The target is an alcohol dehydrogenase from Acidobacteriota.

Target sequence: MNRSAWVIREHGVIGSPRLESLPLGSLPNGFVRITLKSLSLNHLDLWTTLGLPGIQLPLPVILGSDGSGVIEEICSSESLPFGLTVGSSVMIAPGLSCGSCFDCQSGNDMLCKSYKVMGHLTNGTASTILDVPIHNLLPIPSGWTFEEAAAFPLVFLTAWEMLVEKARLGFGETVLIWGGGSGIGTAAIQLTRMLGAKSIVVVGDDQKAVKCWDLGATHVLNRNRENIAERIKELTHKKGVDVVFEHTGPATWTTSMMACRRGGRIVTCGSTTGTDVALNLRSLFARQIVIQGSYMGKRSNFFKLLACLESGISNPPFRPIIDKVFDFKDYPAAQLYLESGQHFGKVICRVTNSSVIN

Starting minibinder sequence: DDDEEDEEAKQELREQAQIIAALIQRYRAKLAEAKGKDDSIENRIEIRWLRREIRGSLAQFIDALRLLRGLGVSDDEIEELKKLVDL

Predicted starting complex, target first:
Amino acid sequence: MNRSAWVIREHGVIGSPRLESLPLGSLPNGFVRITLKSLSLNHLDLWTTLGLPGIQLPLPVILGSDGSGVIEEICSSESLPFGLTVGSSVMIAPGLSCGSCFDCQSGNDMLCKSYKVMGHLTNGTASTILDVPIHNLLPIPSGWTFEEAAAFPLVFLTAWEMLVEKARLGFGETVLIWGGGSGIGTAAIQLTRMLGAKSIVVVGDDQKAVKCWDLGATHVLNRNRENIAERIKELTHKKGVDVVFEHTGPATWTTSMMACRRGGRIVTCGSTTGTDVALNLRSLFARQIVIQGSYMGKRSNFFKLLACLESGISNPPFRPIIDKVFDFKDYPAAQLYLESGQHFGKVICRVTNSSVIN
Amino acid sequence: DDDEEDEEAKQELREQAQIIAALIQRYRAKLAEAKGKDDSIENRIEIRWLRREIRGSLAQFIDALRLLRGLGVSDDEIEELKKLVDL
């Protein structure tokens, strides 16, 4: 059978992926075939399109890490998780792992040496039909749209890993969140609120500030109107924040170090302004700050995220924030929009009847 | 006390600014070298990456200067530090 997919055959500029009709073979054992309803864009899609020095991707590659859809076919000797069957609506966990190595069996699948994120190191979700391992299927929470389901997996898994697993953010602690209007920033605000912690959120304009307040931010600062370091000293009574939620890199790094309290921790999962920072080691060891890298998260933590929604511990429930929905055929425009930084939350592509190459 | 902490913070930030300036100069040299190479997809990726890293490092440098100014460092010293990266 054939499917329509957004492909890069070589690295290029943002918006350069091409829509192609590609064959899809027989369904392997341990897999389901999904008819895609929505996908969400992540900055990884942009990096994959552009290329990074020293990284060899398996080109040609189908883009996209997050997606949601309907199970069309099952080929598995095992029962599907969550009681899923043909016709079930699902969202897709983006991380693939071998399942058999020490890290996988220890519950740390994101450390697997064969770990691959869909749409980067292997074919992804930007396809009208795709085959997904049964263990990467998640049920859609009650009342969520396919768009919300597509917007959820990558950013919420990552924010959970950063806040819960790495930072161990505690009740009453304060976290500094850069880029509060980003997909991961909006997830971090809501998870911080659920954990009973306080957030100091930084944004670039007043409209985003209002939206961050609405998501449950404790304090919101506009970096274009305020001195961030001075405001953090004021808000923390000169102590500093317990946790810094980093995904920006050099543009914010020095302020992050200065804002972090003695004995605090900085967790980083990204580097949107550059990958290298200058770090004074005396600042690090004399103030006894912990700096931790974080990448994706344990797939099993989706169970905890879903349980939090079911239990009502998050009130109001955390929810993916949808900024703009493009048609699947307009994926290049969606990439350009994400790059522009004008969004609040997640950028979506929805599959419609017009999305299929004839 | 507060005065002693402020002087330590100033010294740390001055050292930070100098380290960042050295990084910027190294990346500018690498960019100039890459611009002299033949056009290829790999070289275009490297040039784009180097420009991004320079822009990021300049942002970190400017942030360090802003923090120094907030601690009361003179405009004259700030202007001397800017010369390290041709601002």
């Amino acid at each position: 059978m054939n499917r329509s997919a957004w492909v890069i055959r070589e690295h290029g500029v943002i918006g350069s992926p091409r829509l192609e009709s590609l064959p899809l073979g027989s369904l392997p054992n341990g897999f389901v075939r999904i008819t895609l309803k929505s996908l969400s864009l992540n900055h990884l899609d942009l990096w994959t399109t552009l290329g990074l020095p020293g990284i060899q991707l398996p080109l040609p590659v189908i883009l996209g890490s997050d997606g949601s859809g309907v199970i069309e076919e099952i080929c598995s000797s095992e029962s599907l998780p969550f009681g899923l069957t043909v016709g079930s609506s699902v969202m897709i966990a983006p991380g693939l792992s071998c399942g058999s190595c020490f890290d996988c069996q220890s519950g740390n699948d994101m450390l697997c040496k064969s770990y691959k994120v869909m749409g980067h190191l292997t074919n992804g979700t930007a396809s009208t039909i795709l085959d997904v391992p049964i263990h990467n299927l998640l049920p859609i929470p009650s009342g969520w749209t396919f768009e919300e389901a597509a917007a959820f997996p990558l950013v919420f898994l990552t924010a959970w890993e950063m806040l819960v697993e790495k930072a161990r953010l505690g009740f009453g602690e304060t976290v500094l969140i850069w880029g509060g209007g980003s997909g991961i920033g909006t997830a971090a605000i809501q998870l911080t609120r659920m954990l009973g912690a306080k957030s100091i959120v930084v944004v670039g304009d007043d409209q985003k500030a209002v939206k961050c307040w609405d998501l449950g931010a404790t304090h919101v600062l506009n970096r274009n109107r305020e001195n961030i370091a001075e405001r953090i000293k004021e808000l923390t009574h000169k102590k500093g924040v317990d946790v810094v939620f980093e995904h920006t890199g050099p543009a914010t790094w020095t302020t992050s170090m200065m804002a972090c309290r003695r004995g605090g921790r900085i967790v980083t999962c990204g580097s949107t302004t550059g990958t290298d920072v200058a770090l004074n080691l005396r600042s690090l060891f004399a103030r006894q700050i912990v700096i931790q890298g974080s990448y994706m998260g344990k797939r099993s933590n989706f169970f905890k995220l879903l349980a939090c929604l079911e239990s009502g511990i998050s009130n109001p429930p955390f929810r993916p924030i949808i900024d703009k929905v493009f048609d699947f055929k307009d994926y290049p425009a969606a990439q350009l929009y994400l790059e522009s930084g004008q969004h609040f939350g997640k950028v979506i592509c929805r599959v419609t009847n017009s999305s299929v190459i004839n | 006390d507060d005065d002693e902490e402020d002087e330590e913070a100033k010294q740390e930030l001055r050292e930070q600014a100098q380290i960042i300036a050295a990084l910027i100069q190294r990346y500018r040299a690498k960019l100039a070298e890459a611009k002299g190479k033949d056009d290829s997809i790999e070289n275009r990726i490297e040039i784009r990456w180097l420009r991004r890293e320079i822009r990021g490092s300049l942002a970190q440098f400017i942030d360090a200067l802003r923090l120094l100014r907030g601690l009361g460092v003179s405009d004259d010293e700030i202007e001397e530090l800017k010369k390290l990266v041709d601002l």

All structures and binding effects described here are computed predictions, not experimental measurements.

## Design 1: Leu13Ala and Leu67Tyr

With Leu13Ala in the binder's first helix and Leu67Tyr in its second, predicted binding is weaker. Position 13 only grazes the target in either form. Leu67 rests against target Thr254, whereas tyrosine lies against target Ala229 and Met258, and binder Arg48 loses its hydrogen bond to the backbone of target Gly51. Either substitution could be responsible, and the starting design remains the incumbent.

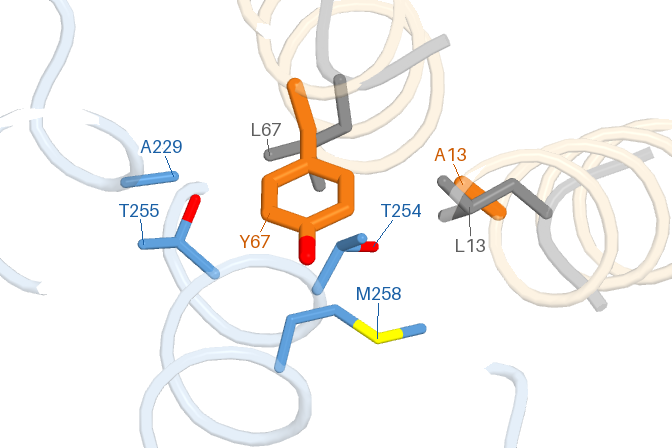
Leu67Tyr and Leu13Ala, with old side chains in gray, new ones in orange, and target Ala229, Thr254, Thr255 and Met258 in blue. In every panel, a dashed line is a polar contact in that particular model; the text counts only contacts that most of the models share.

## Design 2: Tyr27Gln

Tyr27Gln, in the first helix, comes out ahead in the prediction. Glutamine keeps the hydrogen bond to target Asp276 but gives up the ring's packing, suggesting that a slim polar group suits this carboxylate better. Elsewhere, binder Trp49 gains contact with target Thr275, and binder Arg52 bonds to the backbone of target Thr272. This design becomes the incumbent.

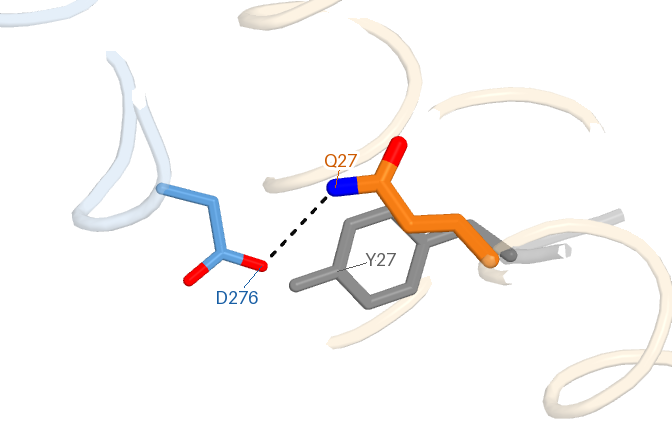
Tyr27Gln beside target Asp276.

## Design 3: Ile20Tyr

Predicted affinity falls sharply with Ile20Tyr. The first-helix isoleucine touches target Ala278; tyrosine also reaches Val277 and hydrogen-bonds to the Ala278 backbone. However, binder Gln16 loses its own bond to that backbone, binder Ile19 leaves target Asn280, and binder Gln27 loses its bond to target Asp276. The bulky ring probably displaces its neighbors, and Ile20 stays.

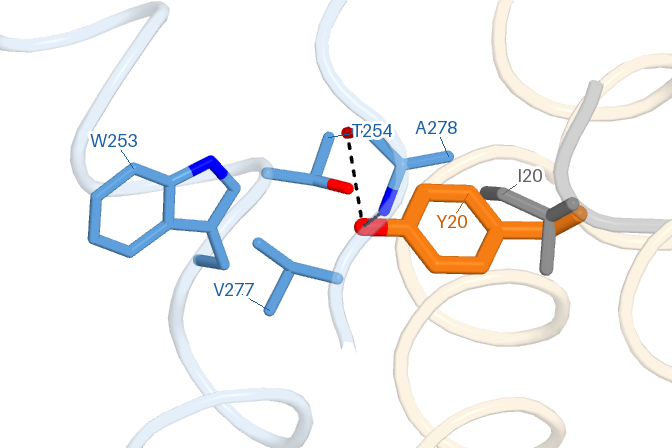
Ile20Tyr near target Trp253, Thr254, Val277 and Ala278.

## Design 4: Ala59Met

Ala59Met, in the second helix, leaves predicted binding about the same. Methionine retains alanine's contact with target Ala251 and extends to Thr273, while binder Trp49 loses contact with target Thr275. Gain and loss may cancel, and the incumbent stands.

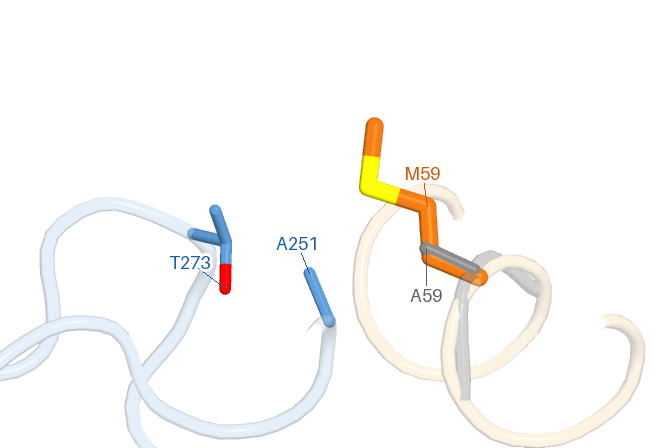
Ala59Met with target Ala251 and Thr273.

## Design 5: Ile19Leu and Trp49Tyr

Together, Ile19Leu and Trp49Tyr come out roughly level with the incumbent in the prediction. On the first helix, Leu19 keeps contact with target Asn280 but not Ala278, and binder Leu23 now meets target Val277. On the second, Tyr49 stays against target Pro53, exchanging tryptophan's packing with Leu52 and Thr275 for a hydrogen bond to that threonine. Neither substitution is kept.

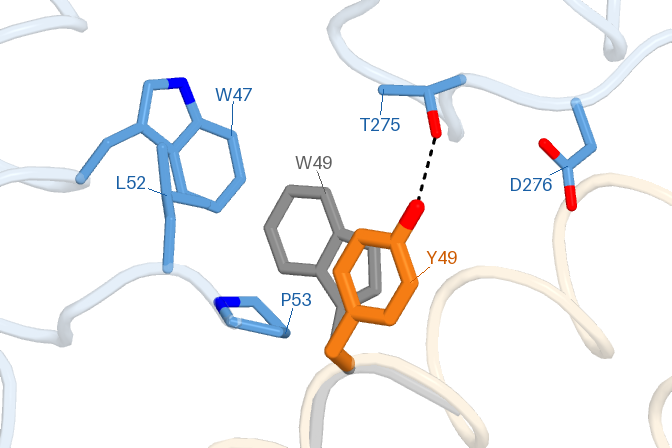
Trp49Tyr among target Trp47, Leu52, Pro53, Thr275 and Asp276.

## Design 6: Leu71Phe

Leu71Phe makes little difference to predicted affinity. Both side chains merely brush target Lys233, so this second-helix position seems too peripheral for a larger hydrophobic group to matter. Leucine is retained.

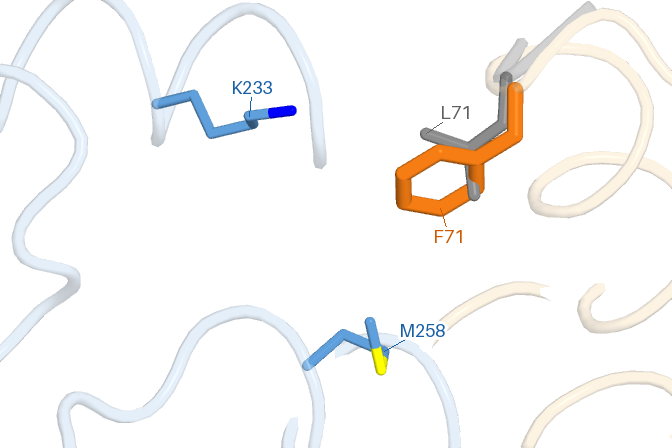
Leu71Phe near target Lys233 and Met258.

## Design 7: Arg52Lys and Gln60Trp

When the second helix carries Arg52Lys and Gln60Trp, predicted binding is much weaker. Lysine loses arginine's packing against target Trp47 and its hydrogen bonds to the Ser271 and Thr272 backbone. Trp60 still bonds to target Thr254 and packs more widely, but lacks glutamine's bond to the Ala278 backbone. Binder Gln16, Ile19 and Ile20 also lose contacts, which suggests crowding. The effects of the substitutions cannot be separated, and both are discarded.

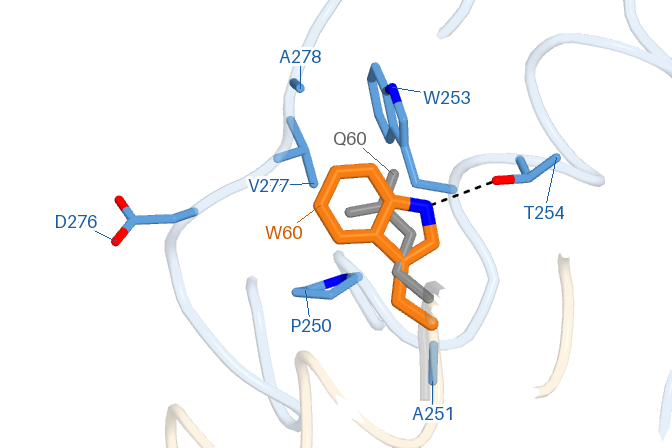
Gln60Trp among target Pro250, Thr254, Val277 and Ala278.

## Design 8: Asp63Gln and Leu67Ser

The second-helix pair Asp63Gln and Leu67Ser comes out behind in the prediction. Gln63 preserves aspartate's hydrogen bonding to target Thr255, bonds to the Ala251 backbone, and lies against Thr252 and Thr254. Position 67 shifts from target Thr254 to Met258, as in design 1. Losing leucine's fit may be the shared cost, although neither design isolates it. The incumbent is unchanged.

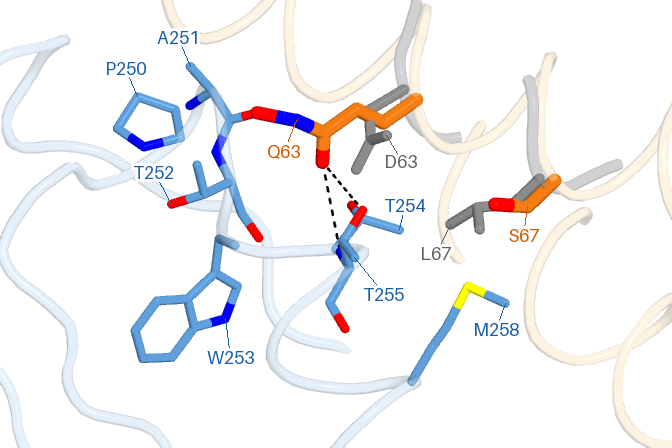
Asp63Gln and Leu67Ser with target Ala251, Thr252, Thr254, Thr255 and Met258.

## Design 9: Glu46Asn and Gln60Arg

Glu46Asn with Gln60Arg, both in the second helix, makes predicted affinity fall steeply. In the incumbent, Glu46 hardly reaches target Pro53, while Gln60 bonds to target Thr254 and Ala278. The variant cannot be placed reliably on the target, so its contacts offer no explanation. A long, charged arginine may fit poorly in glutamine's site. Neither change is carried forward.

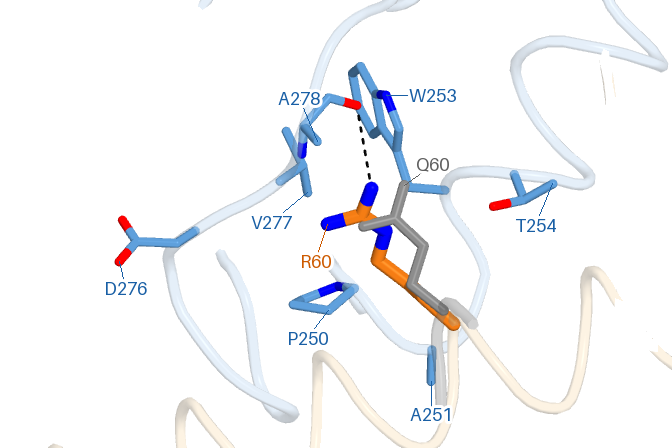
Gln60Arg with target Pro250, Thr254, Val277 and Ala278.

## Design 10: Asp2Glu and Gln60Phe

Combining Asp2Glu and Gln60Phe puts the design far behind in the prediction. Glu2, at the start of the first helix, preserves the salt bridge to target Lys238. Phe60 lies against target Pro250, Trp253, Val277 and Ala278, but its ring cannot make glutamine's hydrogen bonds, and binder Ile19 and Ile20 lose packing. The pair is dropped. Position 60 is the likely cause, since it also changes in designs 7 and 9.

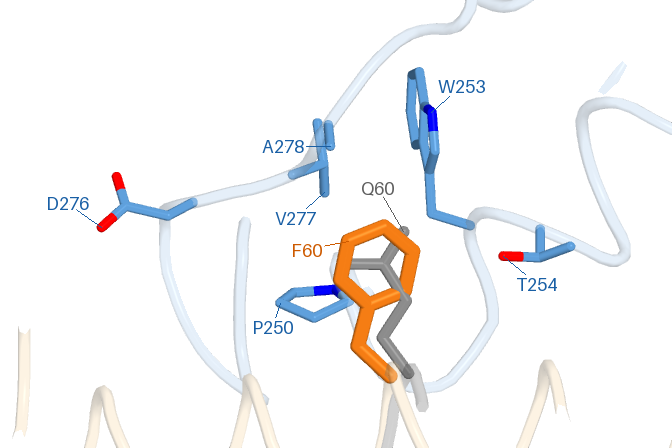
Gln60Phe beside target Pro250, Trp253, Val277 and Ala278.

## Design 11: Ala9Asp and Ile20Ala

With Ala9Asp and Ile20Ala in the first helix, predicted affinity rises. Where Ala9 only skims target Met258, aspartate packs against it and forms a salt bridge with Arg287. Ala20 largely withdraws from target Ala278, and binder Gln16 and Gln60 settle against that residue. The charge pair, the extra room or both may help. Both substitutions join Gln27 in the new incumbent.

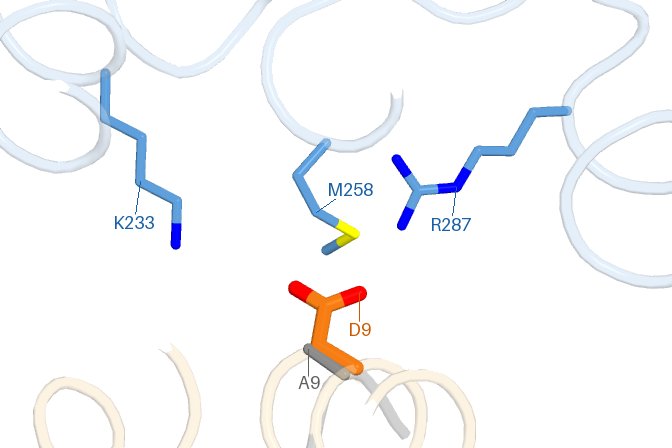
Ala9Asp with target Lys233, Met258 and Arg287.

## Design 12: Glu46Met

Predicted binding is essentially unchanged by Glu46Met. The second-helix glutamate has no persistent target partner, whereas methionine rests on target Pro53, and binder Asp9 gains a salt bridge to target Lys233. These additions bring no clear benefit, so the incumbent stands.

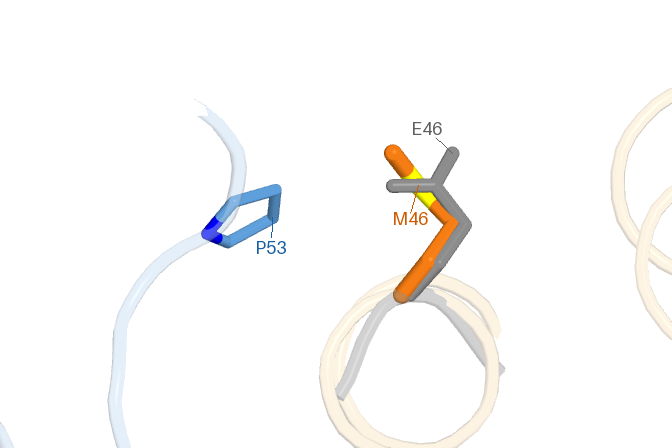
Glu46Met beside target Pro53.

## Design 13: Trp49Tyr and Arg52Trp

Trp49Tyr plus Arg52Trp holds predicted affinity about steady. Tyr49 again replaces packing against target Thr275 with a hydrogen bond. Trp52 loses arginine's bond to the backbone of target Ser271, keeps the one to Thr272, and lies along the loop from Thr272 to Thr275. Broader packing may offset the lost bond. Neither substitution is adopted.

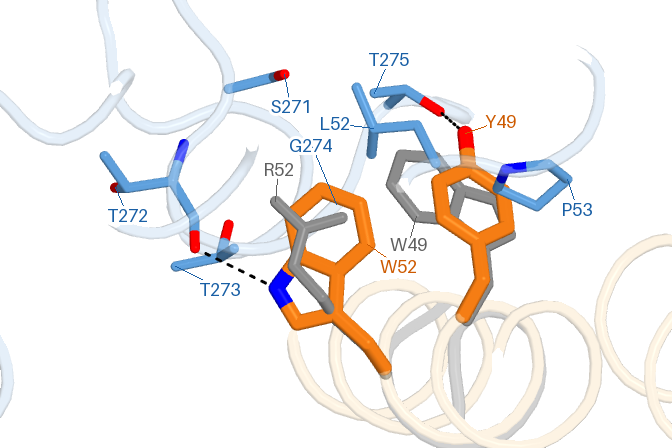
Arg52Trp and Trp49Tyr with target Leu52, Pro53 and Ser271 through Thr275.

## Design 14: Arg52Phe

Arg52Phe comes out about even in the prediction. Phenylalanine gives up the backbone hydrogen bonds to target Ser271 and Thr272 and instead covers Thr272, Thr273 and Gly274. A flat ring can apparently stand in for polar contacts on this loop. The incumbent keeps arginine.

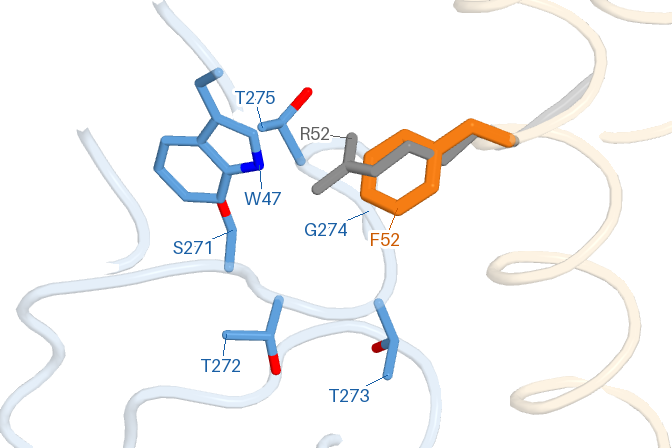
Arg52Phe near target Trp47 and Ser271 through Thr275.

## Design 15: Gln16Val and Glu46Met

With Gln16Val and Glu46Met, predicted binding is stronger. In the first helix, valine gives up glutamine's hydrogen bond and packing at target Ala278, only lightly touching it and Thr254. Met46 again meets target Pro53. Because Glu46Met alone changes little in this same incumbent, the gain probably comes from Val16 or from the combination, though the contacts do not show why. Both substitutions are kept.

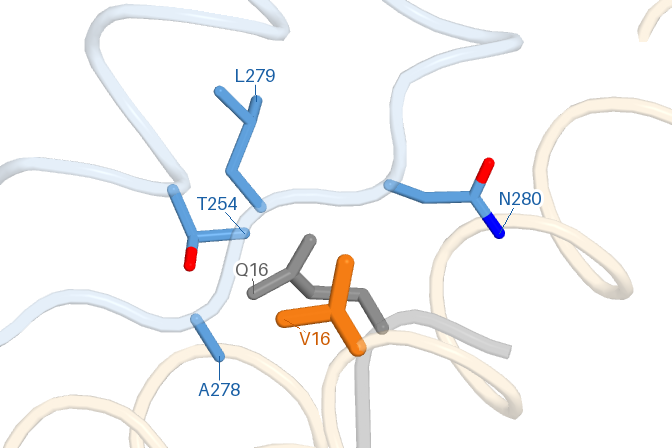
Gln16Val near target Thr254, Ala278, Leu279 and Asn280.

## What the predictions favor

Design 15 is the best overall, carrying Ala9Asp, Gln16Val, Ile20Ala, Tyr27Gln and Glu46Met. Its predicted binding is much stronger than that of the starting design, and its interface is modelled with confidence.

Final sequence: DDDEEDEEDKQELREVAQIAAALIQRQRAKLAEAKGKDDSIENRIMIRWLRREIRGSLAQFIDALRLLRGLGVSDDEIEELKKLVDL

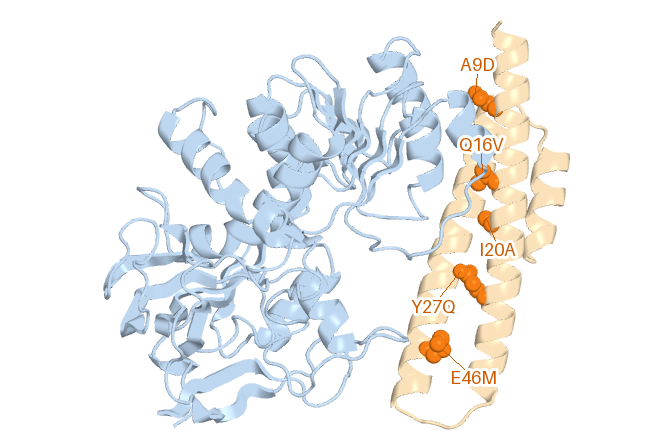
The whole final complex, with the target in pale blue, the binder in pale orange, and side chains that differ from the start as orange spheres.

On the binder's second helix, the predictions favor polar side chains that bond to the target backbone: Glu53 at target Thr275 and Asp276, Gln60 at target Ala278, and Asp63 at target Thr255. Hydrophobic residues flank them, with Ile45, Met46 and Trp49 on target Pro53 and Leu67 on target Thr254. Binder Arg48 bonds to the backbone of target Leu50 and Gly51, although it, Ile45 and Glu53 are never varied. Position 49 tolerates tyrosine, and position 52 accepts arginine or an aromatic ring.

On the first helix, the favored pattern has acidic Asp9, Glu12 and Glu15 facing target Arg287 and Arg282, compact side chains at positions 16 and 20, Ile19 against target Ala278 and Asn280, and glutamine at 27 for target Asp276.

The predictions argue against tyrosine at binder position 20 and, on the evidence of paired substitutions, against aromatic residues or arginine at 60 and tyrosine or serine at 67. Near target Ala278 especially, they favor preserving the fit of neighboring residues over adding contacts with a larger side chain.